# Redesigning a nanobody against a Chlorobiaceae tetratricopeptide repeat protein

The target, a Chlorobiaceae tetratricopeptide repeat protein or one domain of it: MMKDAMGGYRGTETEISRMIMGQPGNAEARFNRGNARSSSCNWEGAVDDYTMALKNGLRFREMIVAYGNRGMARAKLGDMTGAIEDFSAIINLHPNNARLYRAAFRSRAEMKEKRGDAAGAAEDRRMAEQVAMERVAQKQ

The starting nanobody binder, numbered sequentially rather than by an antibody scheme: EVQLQASGGGLVQAGGSLRLSCAASRSISPFYALGWYRQAPGKQRELVASISFDDITNYPDSVKGRFAISRDNAENTVYLQMNSLKPEDTAVYYCNTQPNSARDFWGQGTQVTVSS

The two are predicted to dock like this:
Amino acid sequence: MMKDAMGGYRGTETEISRMIMGQPGNAEARFNRGNARSSSCNWEGAVDDYTMALKNGLRFREMIVAYGNRGMARAKLGDMTGAIEDFSAIINLHPNNARLYRAAFRSRAEMKEKRGDAAGAAEDRRMAEQVAMERVAQKQ
Amino acid sequence: EVQLQASGGGLVQAGGSLRLSCAASRSISPFYALGWYRQAPGKQRELVASISFDDITNYPDSVKGRFAISRDNAENTVYLQMNSLKPEDTAVYYCNTQPNSARDFWGQGTQVTVSS
Repeated sequence: MMKDAMGGYRGTETEISRMIMGQPGNAEARFNRGNARSSSCNWEGAVDDYTMALKNGLRFREMIVAYGNRGMARAKLGDMTGAIEDFSAIINLHPNNARLYRAAFRSRAEMKEKRGDAAGAAEDRRMAEQVAMERVAQKQ
Repeated sequence: EVQLQASGGGLVQAGGSLRLSCAASRSISPFYALGWYRQAPGKQRELVASISFDDITNYPDSVKGRFAISRDNAENTVYLQMNSLKPEDTAVYYCNTQPNSARDFWGQGTQVTVSS
């Protein structure tokens, strides 16, 4: 099974599922099926695949995507606590890319707001703004 | 399912420029790779620009130096700036997310026609 030009696993969900049956510990195949399931709004299936992908070991860059998209899927399922944990995992990895760091803070803020933690949400929004300011300052 | 629809195509003379835009049916994950593809009549769809989840860009040699992908921070969608256009660039152009392209799931494209 071949990867596409953007690094995703090429094939239908059925084809990726067949590969997983042959190699149940294939973290990359599960990661790719999780992405496909997210894009088709199969949130529970996406969470399961990302969870198994993270358990079986992903490269650093794929870990960020898996946490981010599992968090988004958990939010769609109403699991605000799980979503907050996933966005926190990204924040704790300290990604060098400011857009990703800011996205994790903003996403966590939204979950905290929905959980009634307005103060925590406001702090996360402030942190997102601070990341944006620091990036501008560093480029100057 | 999120659909991405390209716009901004048209008829342009060789050497000219066009800027393509992407519209998403709903917000997409900021953690996806995004890209532009094209398909000429009788040919396979090919990637012409991609931007990774962490903003690394890639281009095939046929367009490198002439095409530039950029990401819209607010909506996490893409633009394609096409310069120094050649008749060989004539095709229908599509934007997509990595997961949708991997699933062979496409929205509508936009026609780009480059006359000599």

Every structure and every gain or loss described here is computed rather than measured.

## CDR2 and the neighbouring loops

Once Phe53Val and Asn58Lys are made in the binder's CDR2, binding is expected to increase. Val53 keeps the packing against target Arg61, Ile64 and Val65 but gives up Leu100, while binder position 58 has no stable partner before or after. The binder shifts, bringing its Phe31 against target Met72 and Ala103, which may explain the gain. Both replacements carry forward.

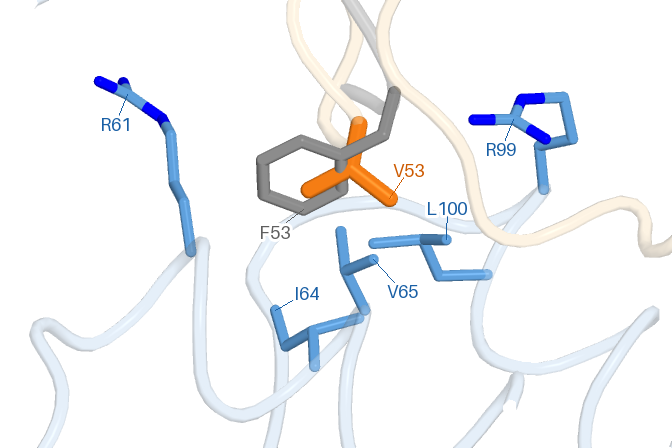
Phe53Val, with the old side chain gray, the new one orange, and target Arg61, Ile64, Val65, Arg99 and Leu100 blue. The close-ups each come from a single predicted structure, whose polar contacts are dashed; the text follows the consensus of the predictions, so the two can differ.

With Ser29Gly, Phe31Gln and Phe105Leu, predicted affinity sinks far below the best design so far. No reliable complex emerges, so only the old contacts offer clues. Ser29 supplies a hydrogen bond to target Asn69, Phe31 nestles among target Met72, Ile90 and Leu100, and Phe105 covers target Ala36, Ser39 and Ser40. Polar glutamine plausibly suits Phe31's greasy pocket poorly.

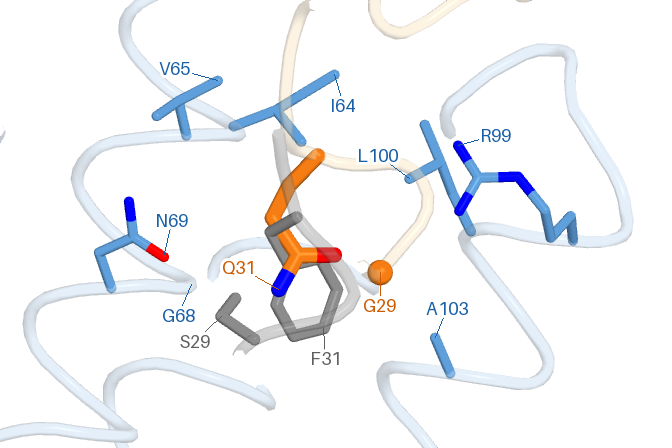
Phe31Gln and Ser29Gly, laid onto the earlier pose near target Gly68, Asn69 and Leu100.

Were the binder to take on Ser50Arg, Ser101Gly and Phe105Leu, the computed result would be a large loss of binding. Position 50 trades packing on target Met6 for a positive charge near target Arg61, a likely repulsion. In CDR3, Gly101 loses target Ala36, and Leu105 only grazes target Ser39.

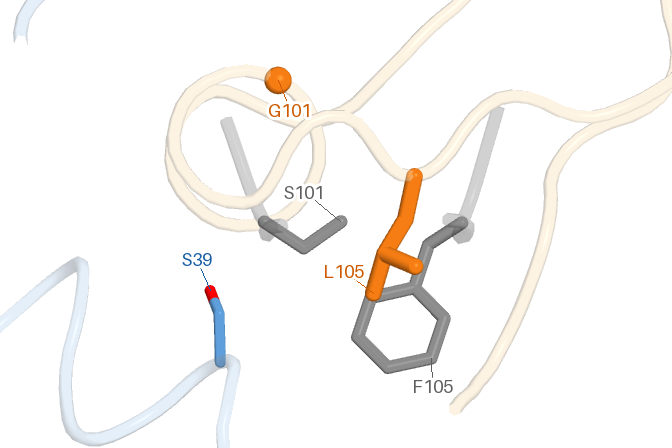
Ser101Gly and Phe105Leu near target Ser39, with the old binder laid onto the new pose.

Once Val53Leu, Pro99Trp and Arg103Asn are in the sequence, affinity is predicted to be much lower, and the binder cannot be placed with confidence. Pro99 rests against the binder's own Phe31, so a bulky tryptophan might disturb how the loops fit together. The contacts of Val53 around target Val65 and of Arg103 with target Thr12 are also at stake.

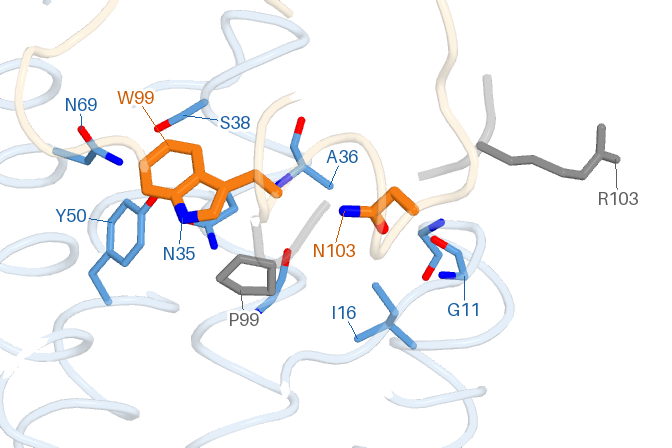
Pro99Trp and Arg103Asn, laid onto the earlier pose near target Gly11, Asn35 and Ala36.

## The loops facing target Asp4 and Arg61

With Asp54Ser, Ala102Leu and Phe105Trp in place, modelled binding falls sharply. Ser54 keeps a backbone hydrogen bond with target Asn97 but loses the salt bridge to target Arg61, and Trp105 finds no lasting contact. Leu102 gains packing on target Asp4, Gly8 and Tyr9, apparently too little to compensate.

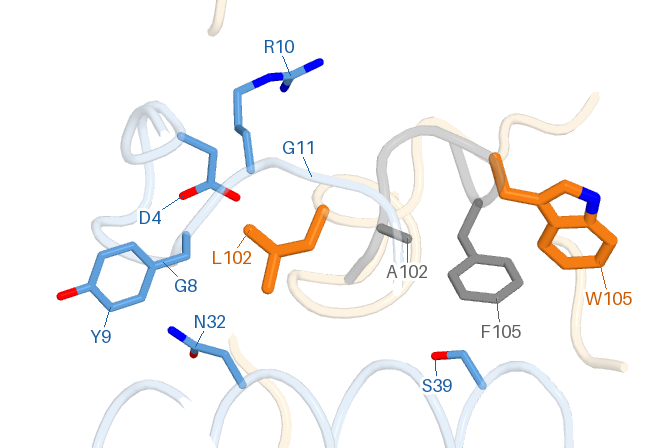
Ala102Leu and Phe105Trp with target Asp4, Gly8, Tyr9, Gly11 and Ser39.

Given Val53Phe and Gln98Asp, binding is predicted to drop. Phe53 regains target Leu100 and reaches Met6, though it leaves Ile64. Position 98 exchanges packing on target Met6 for a negative charge beside target Asp4. Repulsion between the acids is a reasonable suspect, but this step does not isolate it.

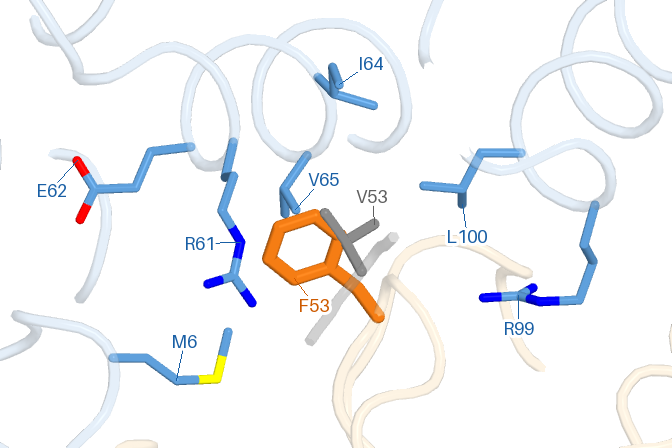
Val53Phe among target Met6, Arg61, Val65 and Leu100.

When Phe31Gly, Asp54Thr and Phe105Tyr are combined, binding is expected to decrease greatly. There is no trustworthy pose to inspect. Still, glycine has no side chain to fill the pocket by target Ile90, threonine cannot form the salt bridge to target Arg61, and tyrosine adds a hydroxyl to the ring lying on target Ser39.

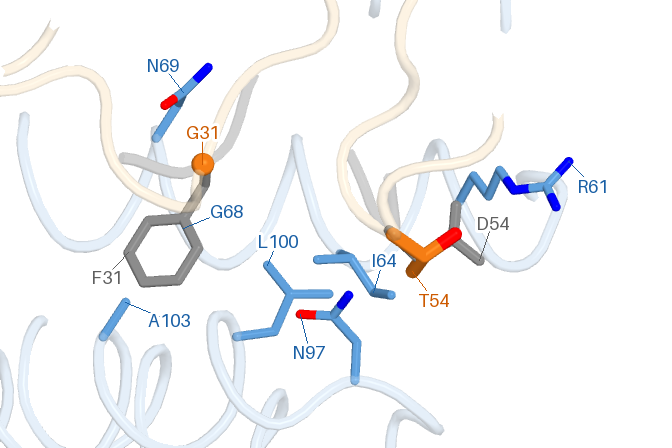
Phe31Gly and Asp54Thr, laid onto the earlier pose near target Arg61, Gly68, Asn97 and Leu100.

For Ser50Leu, Asp54Gln and Phe105Leu, computed affinity sinks far below the best design so far. Despite its size, Leu50 only brushes target Met6. Neutral Gln54 still lies against target Arg61 but forms no salt bridge, and Leu105 leaves the patch around target Ser39. Similar shape or greasiness seems insufficient to preserve these contacts.

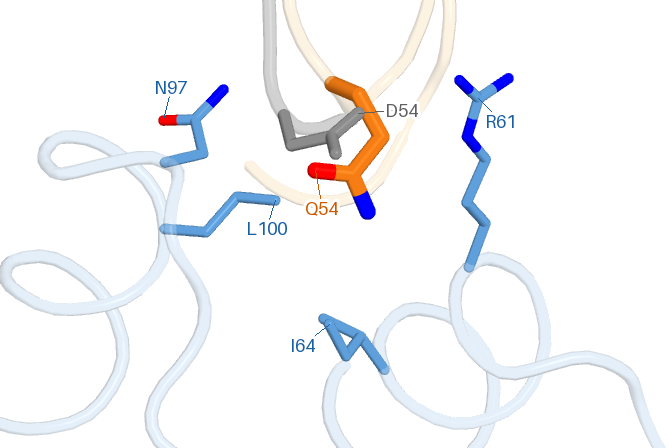
Asp54Gln beside target Arg61, Ile64, Asn97 and Leu100.

## The target helices around Asn35 and Asn69

Were the binder to adopt Tyr32Phe, Val53Phe and Ile56Arg, the predicted result would be a large improvement in binding. Tyr32 has no steady partner, whereas Phe32 packs against target Asn35 and Asn69, perhaps because the ring fits more easily without its hydroxyl. Phe53 adds target Leu100 while keeping valine's contacts. Arg56 settles against target Arg61 despite their shared charge, as arginines sometimes do. Credit cannot be divided among the replacements, and all three carry forward.

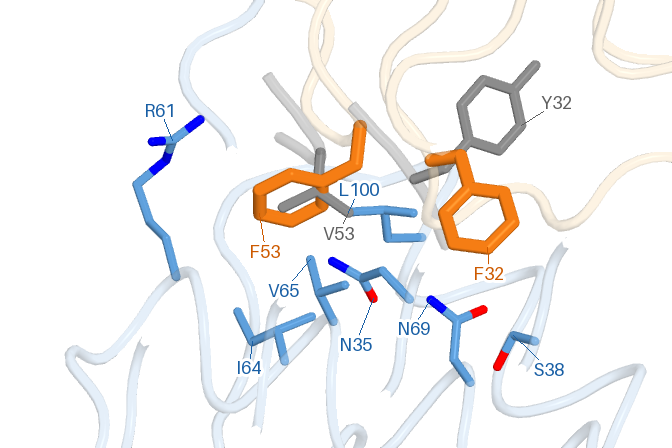
Val53Phe and Tyr32Phe with target Asn35, Arg61, Val65, Asn69 and Leu100.

Once Phe53Asn, Thr97Leu and Arg103Lys enter this new best design, affinity is expected to be much lower. Asn53 keeps its backbone hydrogen bond with target Arg99 but packs only against target Val65. Lys103 retains arginine's charge yet loses its hydrogen bond to target Ser39 and its packing on Ala36 and Ser40. Leu97 reaches target Ser39, apparently without making up the difference.

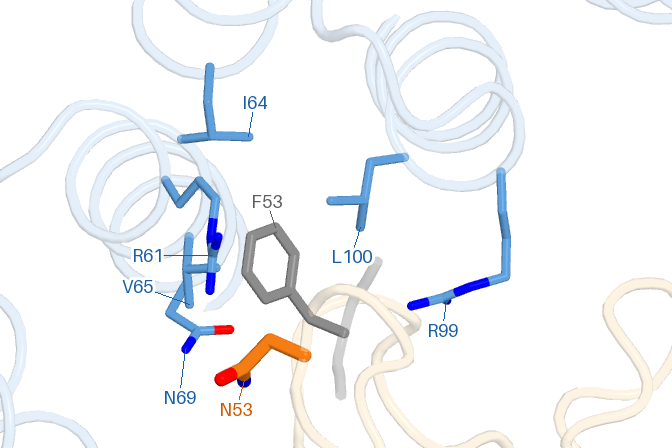
Phe53Asn beside target Arg61, Ile64, Val65 and Leu100.

With Phe32Pro, Phe53Arg and Asp55Tyr in place, predicted binding falls steeply, and no dependable arrangement is found. This step removes both phenylalanine rings, along with the Asp55 carboxylate that hydrogen-bonds to target Asn97 and pairs with target Arg99. Arginine is also probably a poor match for target Ile64, Val65 and Leu100.

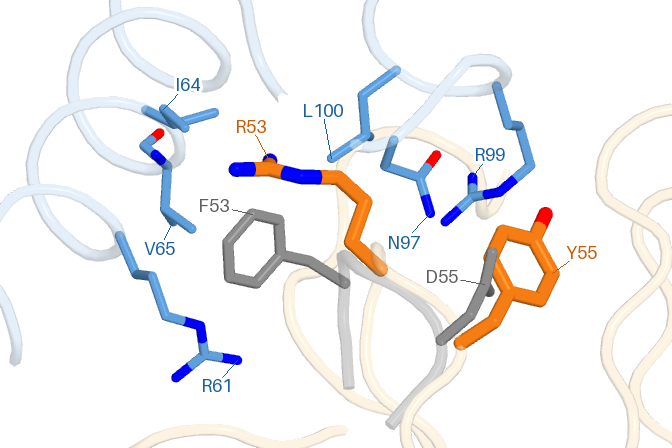
Phe53Arg and Asp55Tyr, laid onto the earlier pose near target Arg61, Asn97 and Arg99.

Given Asp55Ser, Ser101Ile and Arg103Tyr, computed binding drops heavily, and the binder's placement is uncertain. Serine cannot keep the salt bridge to target Arg99, and tyrosine may not reproduce arginine's hydrogen bond to target Ser39. Isoleucine adds bulk where Ser101 merely skims target Asp4 and Met6.

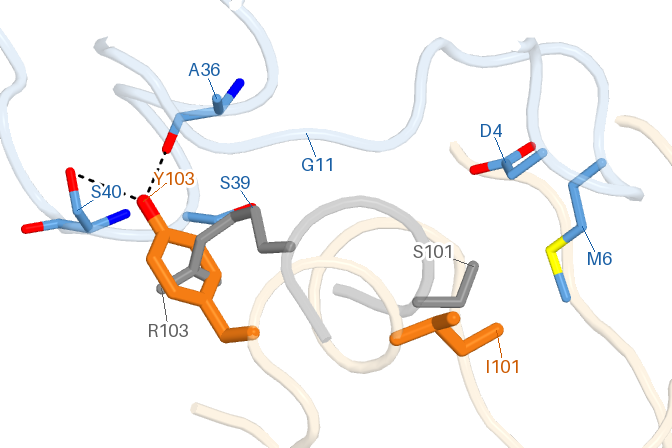
Arg103Tyr and Ser101Ile with target Asp4, Met6, Ala36, Ser39 and Ser40.

Once Phe32Asn and Thr97Val are made, binding is expected to decrease greatly. Asn32 forms a hydrogen bond to target Asn69 but gives up the ring's packing there and on Asn35. The binder shifts, and its Ser29 and Pro30 leave target Met72. Val97 loses only a faint contact with target Met6, so the missing ring seems the likelier cause.

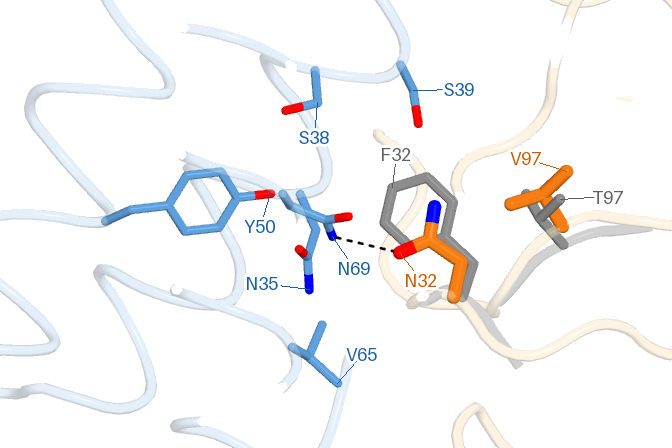
Phe32Asn and Thr97Val near target Asn35, Ser39 and Asn69.

## CDR3 and the surface around target Ser39

With Pro30Tyr, Leu34Val and Arg103Glu, modelled affinity sinks far below the best design so far, and no convincing complex forms. Tyrosine replaces a compact, rigid residue resting on target Met72, while glutamate shortens and reverses the charge of the side chain bonded to target Ser39. Leu34 hardly meets target Met6, so any effect there may be internal to the binder.

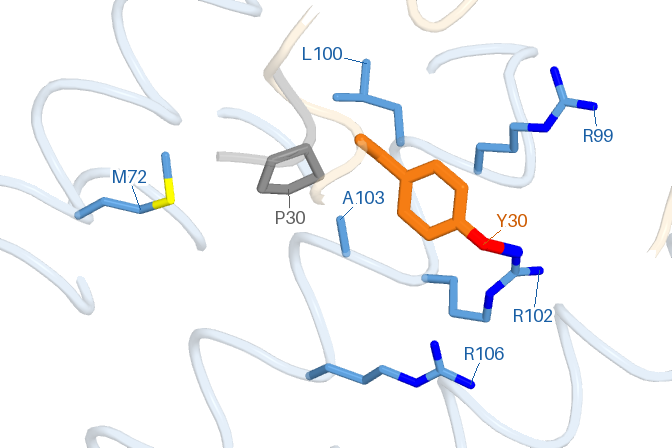
Pro30Tyr near target Met72, Arg99, Ala103 and Arg106.

Were the binder to take on Thr97Leu and Asn100Lys, the expected result would be a large loss of binding. Leu97 again packs against target Ser39, but Lys100 loses asparagine's hydrogen bond to that serine and makes only glancing contacts. A long, flexible side chain seems a poor substitute for a short, well-placed amide, though Leu97 may contribute too.

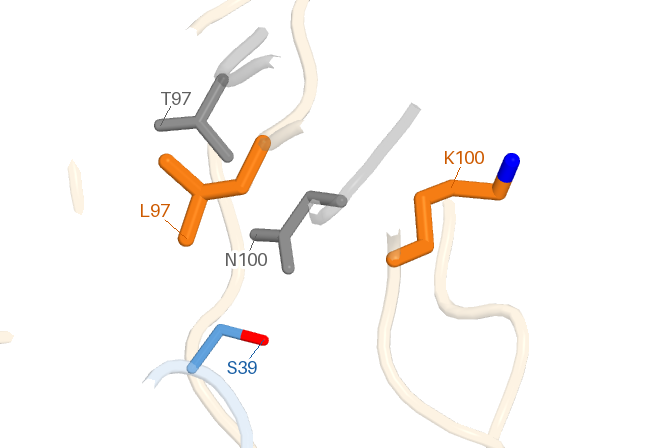
Asn100Lys and Thr97Leu beside target Ser39.

Once Arg56Lys and Ala102Tyr are in the sequence, predicted affinity is much lower. Lys56 scarcely reaches target Arg61. Tyr102 packs against target Tyr9 and Arg10 and bonds to the Tyr9 backbone, but loses alanine's packing on target Asp4 and its backbone hydrogen bond with target Gly11. Binder Ser29 and Pro30 also leave target Met72, so the new contacts appear to cost more than they return.

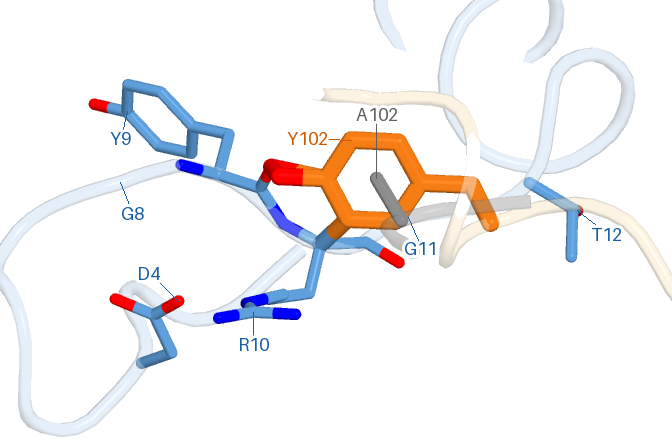
Ala102Tyr along target Asp4, Tyr9, Arg10 and Gly11.

With Leu34Val, Pro99Ser and Arg103Gly in place, computed binding falls sharply. Position 34 stays at the fringe of target Met6, and Ser99 keeps target Asn35 but loses Ser39. Gly103 gives up arginine's whole hold on target Ala36, Ser39 and Ser40. Removing proline and adding glycine may also loosen CDR3.

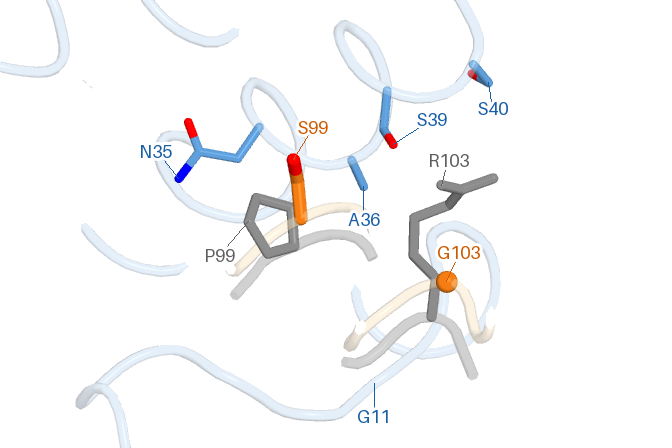
Pro99Ser and Arg103Gly near target Asn35, Ala36, Ser39 and Ser40.

## The whole interface

The best design overall carries Tyr32Phe, Ile56Arg and Asn58Lys, with position 53 back at its original phenylalanine. It is predicted to bind far better than the start, with a confidently modelled interface.

Its sequence: EVQLQASGGGLVQAGGSLRLSCAASRSISPFFALGWYRQAPGKQRELVASISFDDRTKYPDSVKGRFAISRDNAENTVYLQMNSLKPEDTAVYYCNTQPNSARDFWGQGTQVTVSS

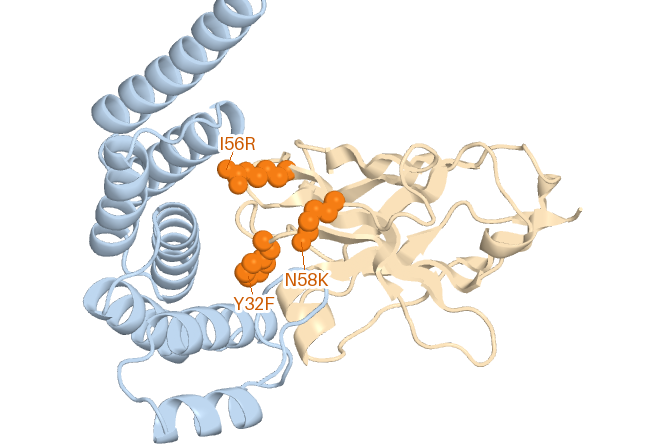
The final complex, with the target pale blue, the binder pale orange, and side chains that differ from the start as orange spheres.

The predictions favor phenylalanines against the target's helices: binder Phe31 in the pocket of target Met72, Ile90 and Leu100, Phe32 on target Asn35 and Asn69, and Phe53 over target Ile64 and Val65, where valine also serves. They favor acidic Asp54 and Asp55 opposite target Arg61 and Arg99, with binder Arg56 alongside. In CDR3, they favor rigid Pro99 and hydrogen-bonding Asn100 and Arg103 around target Ser39, a small Ala102 by target Gly11, and keeping Phe105.

Because every step combines replacements, these preferences remain inferences. The predictions argue against polar substitutes for the rings, an acid at binder position 98 beside target Asp4, bulk at binder positions 50 and 102, and giving up an established salt bridge or hydrogen bond for extra packing elsewhere.